Mutating a nanobody against a Methanobrevibacter transcriptional regulator

The target is a transcriptional regulator from Methanobrevibacter, or possibly one domain of it: MNISSYRVKVMKTLKDEVKIPTVIVKDCDIVPNHISKVLSELKEVGAVECLNEEAKGRLYGLTDLGDEIVDNLAE

The site spans strand residues and neighbouring loops and helices. The binder is a nanobody that starts as: QVQLVESGGALVQPGGSLRLSCAASGFLSRNYVSRWYRQAPGKEREWVAGMMQNPSKTSYEDSVKGRFTISRDDARNTVYLQMNSLKPEDTAVYYCNVGRDGQYWGQGTQVTVSS

Structure prediction before any mutation:
């Protein structure tokens, strides 16, 4: 088993709306110091993207690939 | 190999409206996140609006919420920024930005709001 449970939780919470990391942490009930790594990994594989590359509350959303993954694979 | 060309910038009076266009070539903008930035003289470039590949997933900088709308016409491969209720503080060069990590930029179009 890998660390994919956090990645699946994060993708599922982004299914319907874009969120900042602090909201994602709260909604997924995951360890706060892991969120940056999880988001970076999801962005690297193309499952999420940042809508604003600026410092003020970075917004993340699920890409079309991320939607497909959630719909067809991980629970 | 890829190009983004903004147009539609103009001089307008406060309270006016403008629609900016960002025509893409060499790639399909619908495959990527689309963003608008702006830069006023002597200031850092700031994010204004963004749209995921799914066009219902948008977000806006607080000062433009309710006044600006980002959208896309997939048949024309063009991203838009509809700007209503323009204020002098909106005066800036507006830049279209598209891509996975925002790597593609247009040349910018000047918007000037002055009475």
């Amino acid at each position: 088993m890998n660390i994919s449970s956090y990645r699946v939780k994060v993708m599922k919470t982004l299914k319907d709306e874009v969120k900042i990391p602090t909201v994602i942490v709260k909604d997924c009930d995951i360890v706060p110091n892991h969120i940056s790594k999880v988001l970076s990994e999801l962005k690297e594989v193309g499952a999420v993207e940042c809508l604003n590359e600026e410092a003020k509350g970075r917004l993340y959303g699920l890409t079309d690939l991320g939607d497909e993954i959630v719909d067809n694979l991980a629970e | 190999q890829v190009q983004l060309v903004e147009s539609g910038g103009a001089l307008v009076q406060p309270g006016g409206s403008l629609r900016l266009s960002c025509a893409a070539s060499g790639f399909l903008s619908r495959n990527y996140v689309s963003r608008w930035y702006r830069q006023a003289p002597g200031k850092e470039r700031e994010w204004v609006a963004g749209m995921m590949q799914n066009p219902s997933k948008t977000s806006y900088e607080d000062s433009v919420k309710g006044r600006f709308t980002i959208s896309r016409d997939d048949a024309r491969n063009t991203v838009y920024l509809q700007m209503n209720s323009l204020k002098p503080e909106d005066t800036a060069v507006y830049y279209c930005n598209v891509g996975r990590d925002g790597q593609y930029w247009g040349q910018g179009t000047q918007v000037t709001v002055s009475s």

Numbering is sequential along each chain rather than by an antibody scheme. All structures and binding effects are predicted from modelled interfaces, not measured.

At the start, binder V33, R35, W47 and M52 surround target L51, with R35 and W47 also hydrogen bonding to the target backbone. Binder K57, R100 and D101 form salt bridges with target D67, E49 and K43, respectively. Each step mutates the parent, meaning the best design so far, and only improvements carry forward.

If T58→I and R100→H are made, would you expect a stronger or weaker binder?

Prediction: Weaker. In CDR3, H100 hydrogen bonds to target E49 and rests against it, replacing a salt bridge. In CDR2, residue 58 still only grazes target L51. Either mutation could be responsible.

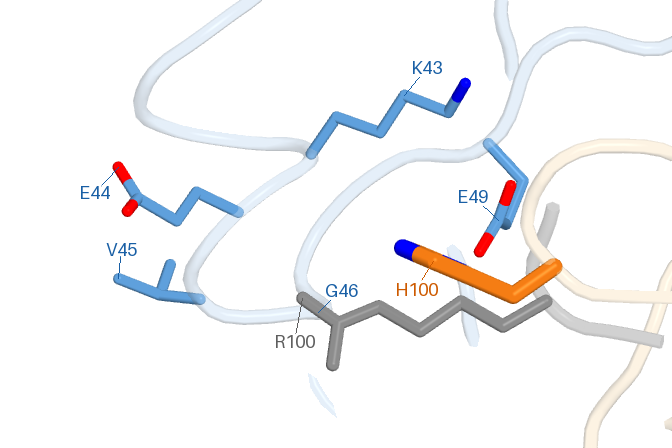
R100→H near target K43 and E49, with the old side chain gray, the new one orange and target residues blue. In every panel, a dashed line is a polar contact in that particular model; the text counts only contacts that most of the models share.

Is it true that N54→S and T58→D leave predicted binding unaffected?

Prediction: No, binding drops. S54 gains hydrogen bonds to target D64, but neighbouring binder Q53 loses its packing against target T63 and D64. D58 puts a charge near the nonpolar target L51, which may also cost something.

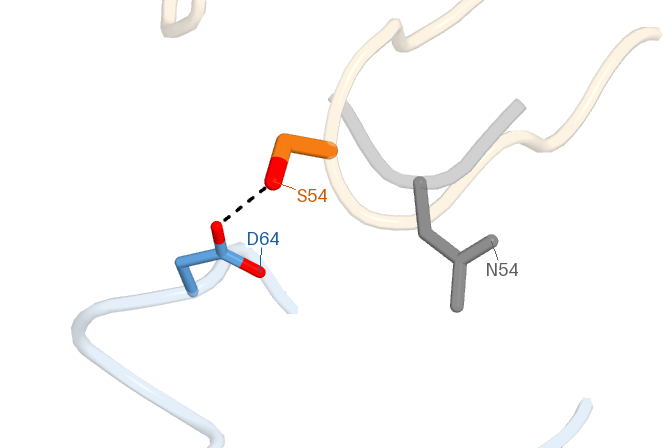
N54→S beside target D64.

How does modelled binding shift if the binder takes on G50→A, M52→T, K57→Y and S59→D?

Prediction: It likely weakens greatly, and no reliable pose emerges. These CDR2 mutations remove both the methionine covering target L51, G61 and T63 and the lysine paired with target D67, though their separate costs are unknown.

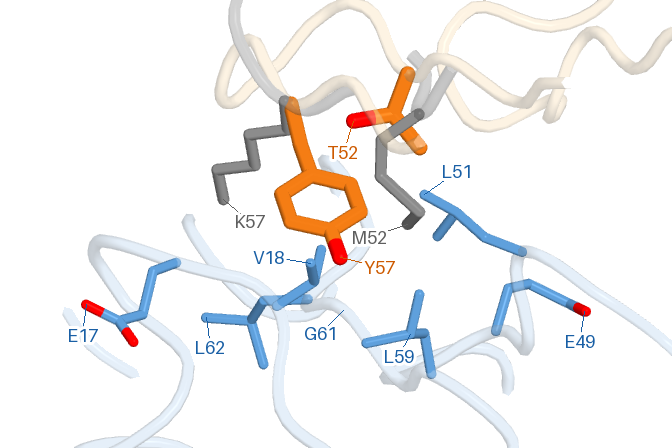
K57→Y and M52→T laid onto the parent's pose, near target V18, L51 and G61.

Would you expect R35→L with G50→R to make a stronger or weaker binder?

Prediction: Much weaker, with no dependable placement on the target. Leucine cannot reproduce the hydrogen bonds from the CDR1 arginine to the backbone of target C50 and L51. Arginine in place of the tiny G50 may also crowd the interface.

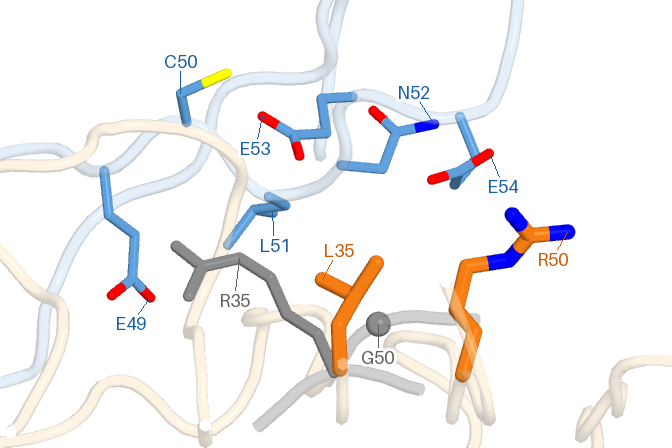
R35→L and G50→R beside target E49 through E54.

Should binding be unaffected by G50→L, S59→V, R100→Y and D101→Y?

Prediction: No, it drops sharply. Tyrosines cannot keep the CDR3 salt bridges to target E49 and K43, and binder position 50 again gains bulk. The pose is too uncertain to show which matters.

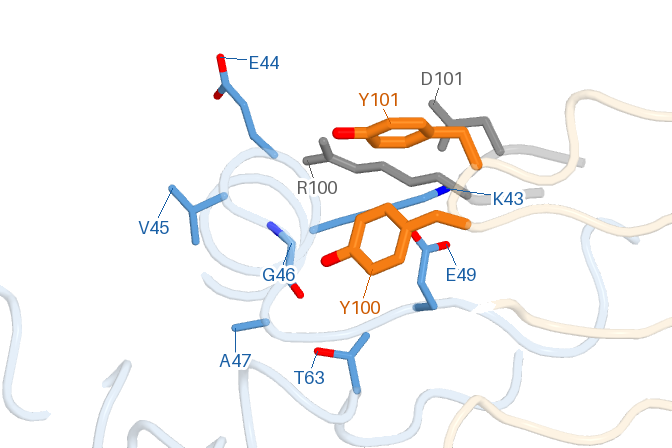
R100→Y and D101→Y laid onto the parent's pose, near target K43 and E49.

What happens to predicted binding with R35→H and S59→R?

Prediction: It likely becomes far weaker, and the binder finds no clear pose. Histidine may be too short to reach the target backbone as R35 does, while R59 adds bulk near target L51 and L59.

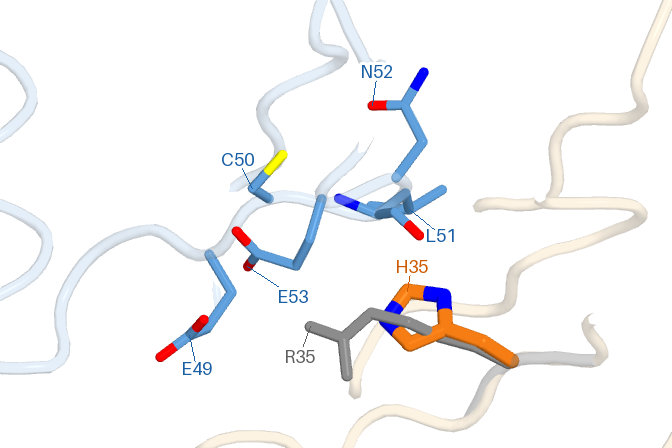
R35→H laid onto the parent's pose, near target C50 and L51.

If Q53→E and S59→G are made, should the binder be stronger or weaker?

Prediction: Stronger, and this becomes the parent. Binder E53 keeps glutamine's contact with target D64 and adds a hydrogen bond to its backbone, despite their like charges. G59 only skims the target. Elsewhere, binder Y37 gains a hydrogen bond to target E54, while binder D101 loses its salt bridge. Neither mutation can be credited alone.

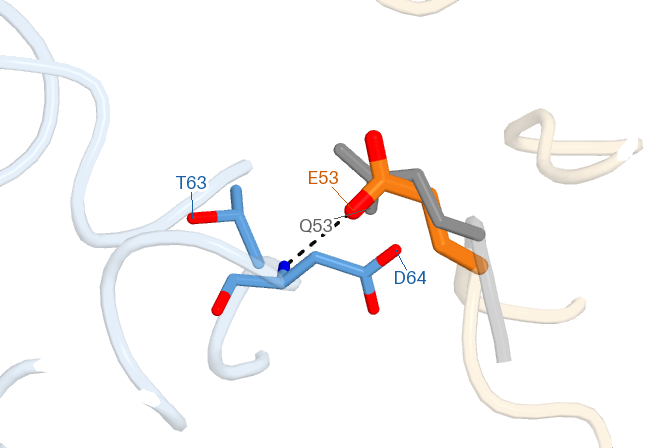
Q53→E beside target T63 and D64.

Is it true that R35→I and E53→H leave modelled binding as it is?

Prediction: No, binding drops. I35 lies against target L51, N52 and L59, but lacks arginine's backbone hydrogen bonds and the salt bridge it makes to target E49 in this parent. H53 hydrogen bonds to target D64. The pose shifts and binder W47 loses its hold on target L51, suggesting that nonpolar contact cannot replace R35.

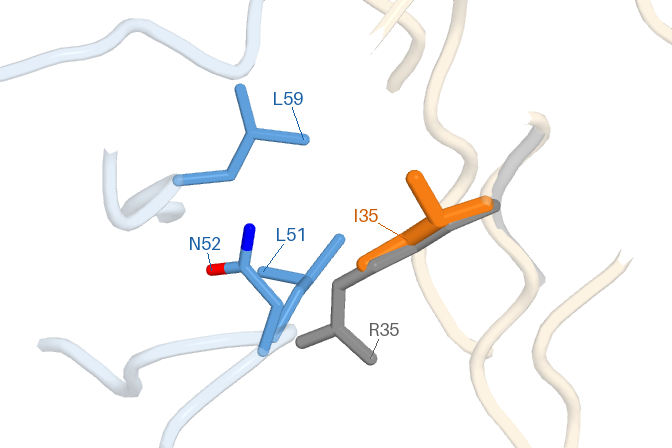
R35→I near target L51, N52 and L59, with the parent laid onto the new pose.

How is binding expected to shift with R35→K and E53→H?

Prediction: It likely weakens. K35 keeps the positive charge and the hydrogen bond to target C50, but loses the bond to target L51 and the bridge to target E49. H53 contacts target T63, D64 and D67. Arginine's branched tip, with several hydrogen bond donors, may matter more than charge alone, although H53 could share the blame.

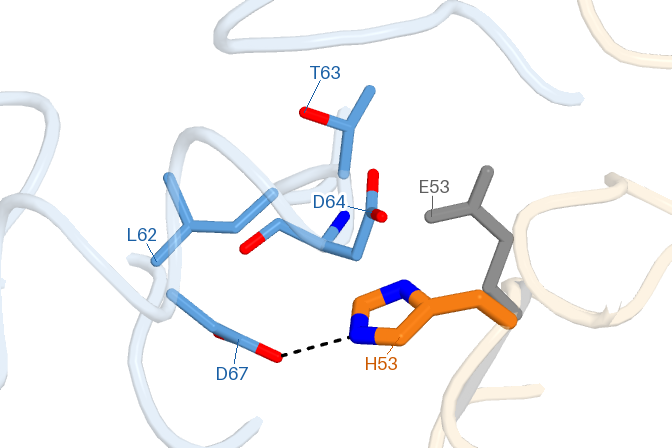
E53→H beside target T63, D64 and D67.

With S29→L and V33→L, would you expect a stronger or weaker binder?

Prediction: Stronger, so both CDR1 mutations are kept. The parent's V33 only brushes target L51, whereas the longer leucine settles against both target E49 and L51. Residue 29 makes no lasting contact either way, so L33 is the likelier cause. The gain comes despite lost contacts, including the salt bridge from binder R35.

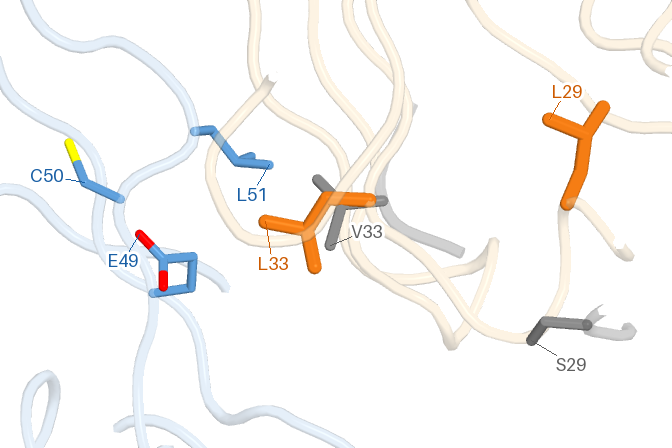
V33→L and S29→L, with target E49, C50 and L51.

Do L33→V and R100→S leave predicted binding unchanged?

Prediction: No, it falls. Valine still meets target E49 but no longer reaches target L51. Binder residue 100 has only glancing contacts before and after, which points toward the shorter side chain at 33.

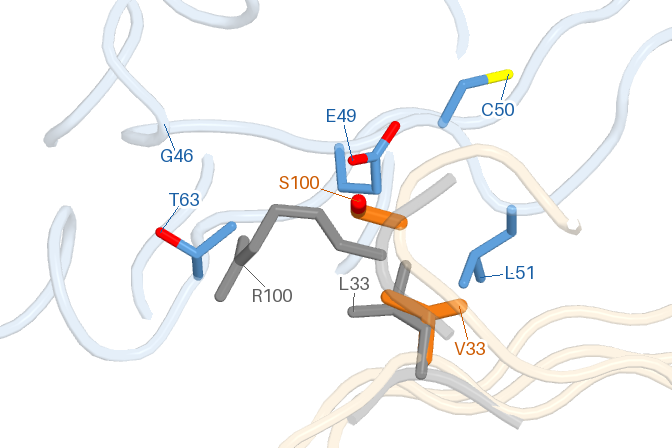
L33→V and R100→S near target G46, E49 and L51.

How does modelled binding respond to L33→V and E53→P?

Prediction: It likely weakens a great deal. V33 again loses target L51, and proline gives up most of the contact with target T63 and D64. New hydrogen bonds from binder Y37 and R100 to the target backbone apparently fail to compensate.

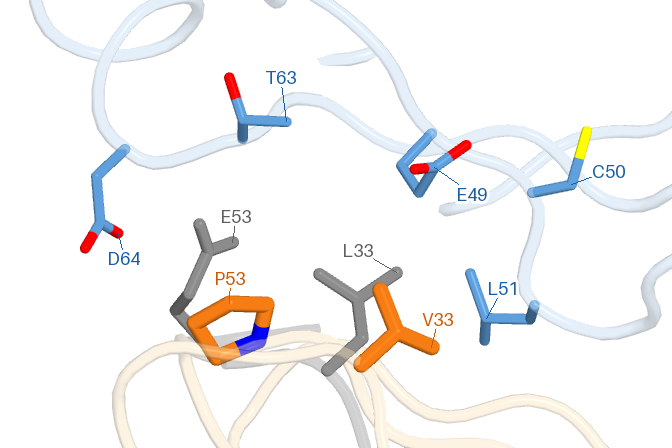
L33→V and E53→P near target L51, T63 and D64.

If L33→G and N54→Y are made, is a stronger or weaker binder expected?

Prediction: Far weaker, without a trustworthy pose. Glycine removes the side chain lying against target E49 and L51, and tyrosine may be hard to fit near target D64.

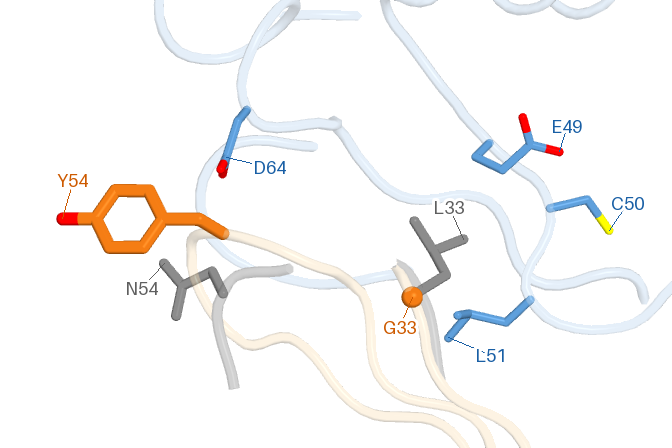
L33→G and N54→Y laid onto the parent's pose, near target L51 and D64.

Is it true that S56→K, K57→L, R100→H and D101→G leave predicted binding unaffected?

Prediction: No, binding rises, and all four pass into the parent. Residue 57 trades a salt bridge with target D67 and backbone hydrogen bonds to target K15 and L62 for packing against target D16 and E17. Binder positions 56 and 101 have no steady contact, and 100 stays marginal. Leucine may suit the carbon portions of that loop, but this step does not isolate it.

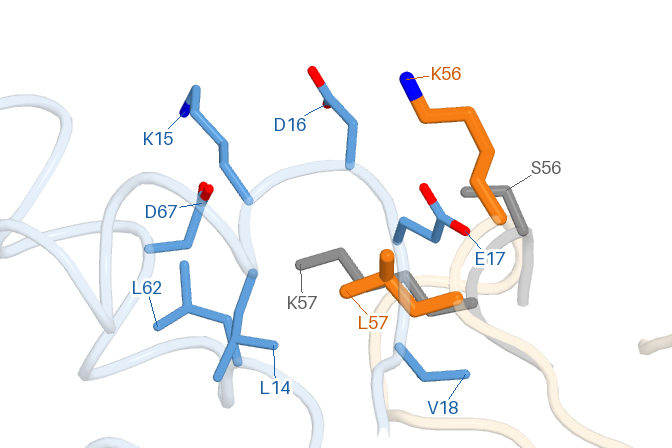
K57→L and S56→K, with target D16, E17 and D67.

How should binding shift if the binder takes on L33→H, R35→I, M51→W and T58→Y?

Prediction: It likely weakens severely, leaving the pose unresolved. Two side chains that hold target L51 are replaced, and two at its fringe become large aromatics, so lost contacts and crowding are both plausible.

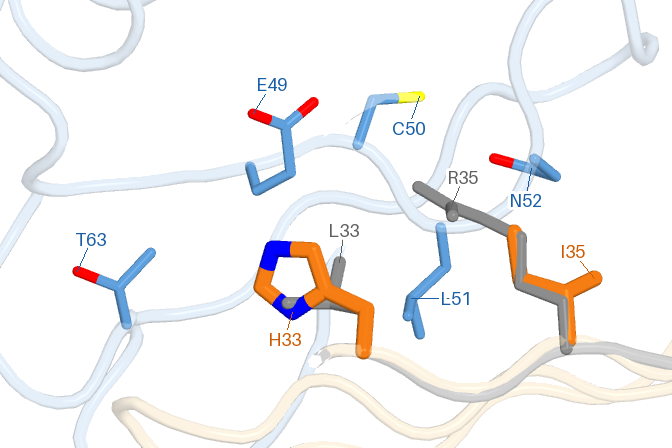
R35→I and L33→H laid onto the parent's pose, near target E49, C50 and L51.

Would you expect R35→Q and G50→A to give a stronger or weaker binder?

Prediction: Much weaker, with no convincing pose. Glutamine can donate hydrogen bonds, but it is neutral and shorter than arginine and may miss the backbone of target C50 and L51. Even alanine could be too large at binder position 50.

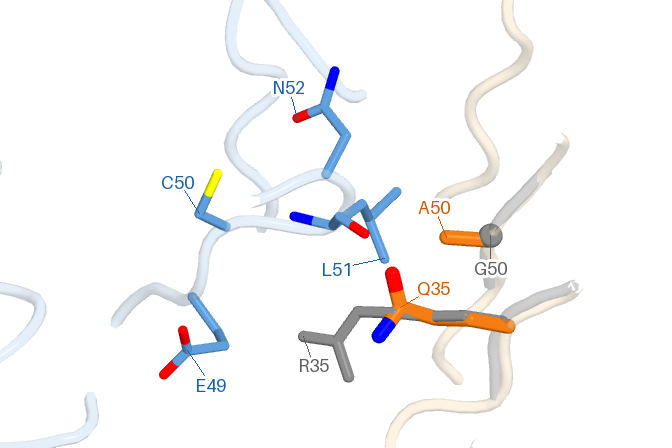
R35→Q and G50→A laid onto the parent's pose, near target C50 and L51.

Does modelled binding stay the same with L33→Y, G50→P, L57→I and T58→F?

Prediction: No, it drops steeply. The aromatic rings may crowd target L51, and proline may distort the binder's backbone. With no settled pose, contacts cannot identify the cause.

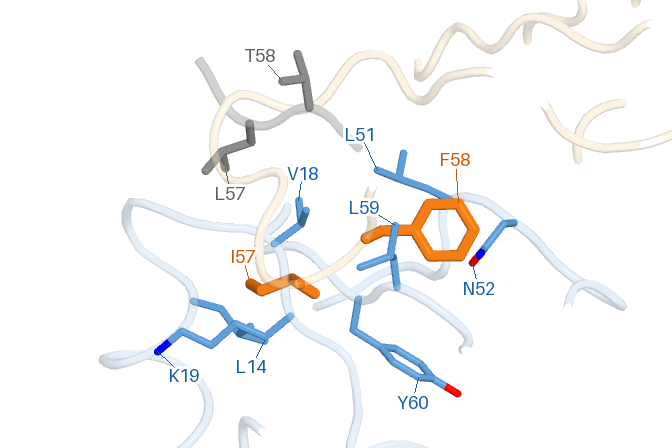
L57→I and T58→F laid onto the parent's pose, near target V18, L51 and L59.

Which way does predicted binding move with L33→F and R35→G?

Prediction: It likely becomes far weaker, and the binder cannot be placed reliably. Glycine removes the side chain that bonds to target C50 and L51, while rigid phenylalanine may not fit where leucine does.

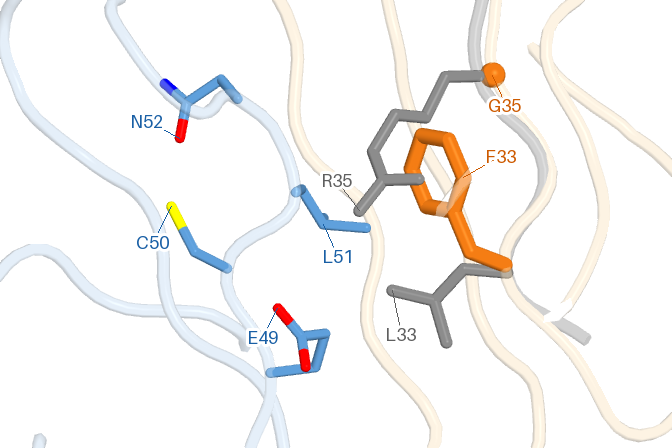
L33→F and R35→G laid onto the parent's pose, near target E49, C50 and L51.

If L33→V and G59→S are made, should the result bind more strongly or more weakly?

Prediction: Much more weakly. V33 loses target L51 once more, and binder M52 loses target L62. S59 makes the same faint contacts as glycine. These modest changes do not fully explain so large a drop.

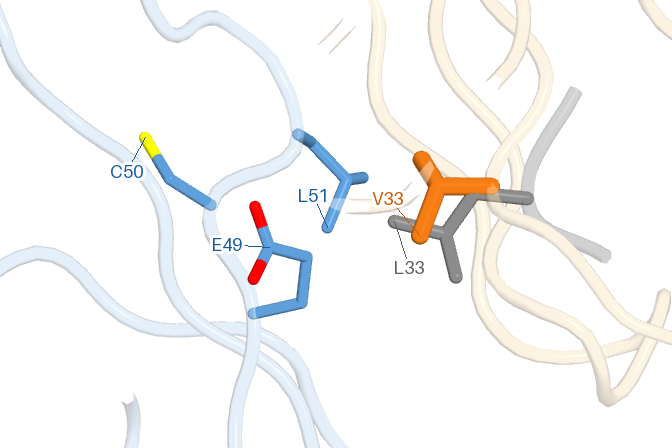
L33→V beside target E49, C50 and L51.

The best design carries S29→L, V33→L, Q53→E, S56→K, K57→L, S59→G, R100→H and D101→G. Its interface is modelled with confidence, and it is predicted to bind far better than the start: QVQLVESGGALVQPGGSLRLSCAASGFLLRNYLSRWYRQAPGKEREWVAGMMENPKLTGYEDSVKGRFTISRDDARNTVYLQMNSLKPEDTAVYYCNVGHGGQYWGQGTQVTVSS

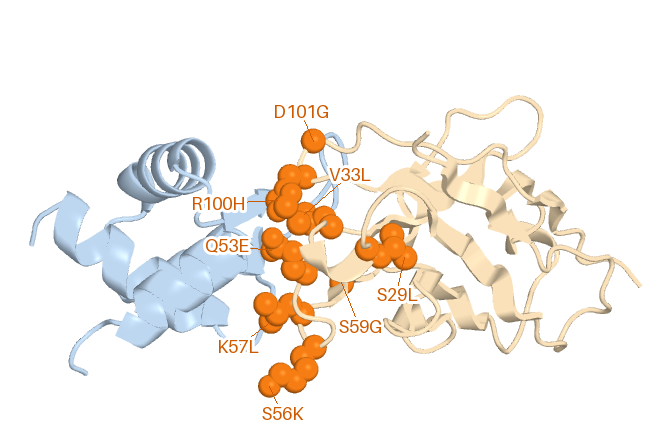
The final complex, with the target pale blue, the binder pale orange and side chains that differ from the start as orange spheres.

The predictions favor a binder that encloses target L51 and hydrogen bonds to the backbone around it. On the binder, that means leucine at 33 for reach, arginine at 35 to bond with target C50 and L51, and large nonpolar side chains at 47 and 52, although W47 is never varied and M52 changes only alongside other residues. At the edges, they favor glutamate at binder 53 against target T63 and D64, and leucine at binder 57 against target D16 and E17, each adopted together with other mutations. The starting CDR3 salt bridges appear dispensable.

The predictions disfavor replacing binder R35, even with lysine, shrinking L33 or making it aromatic, and putting proline at 53. Every variant that alters binder G50 or T58 also fares worse, and glycine looks safest at binder 59. Because the mutations always come in combination, these preferences remain inferences, firmest where the same pattern recurs.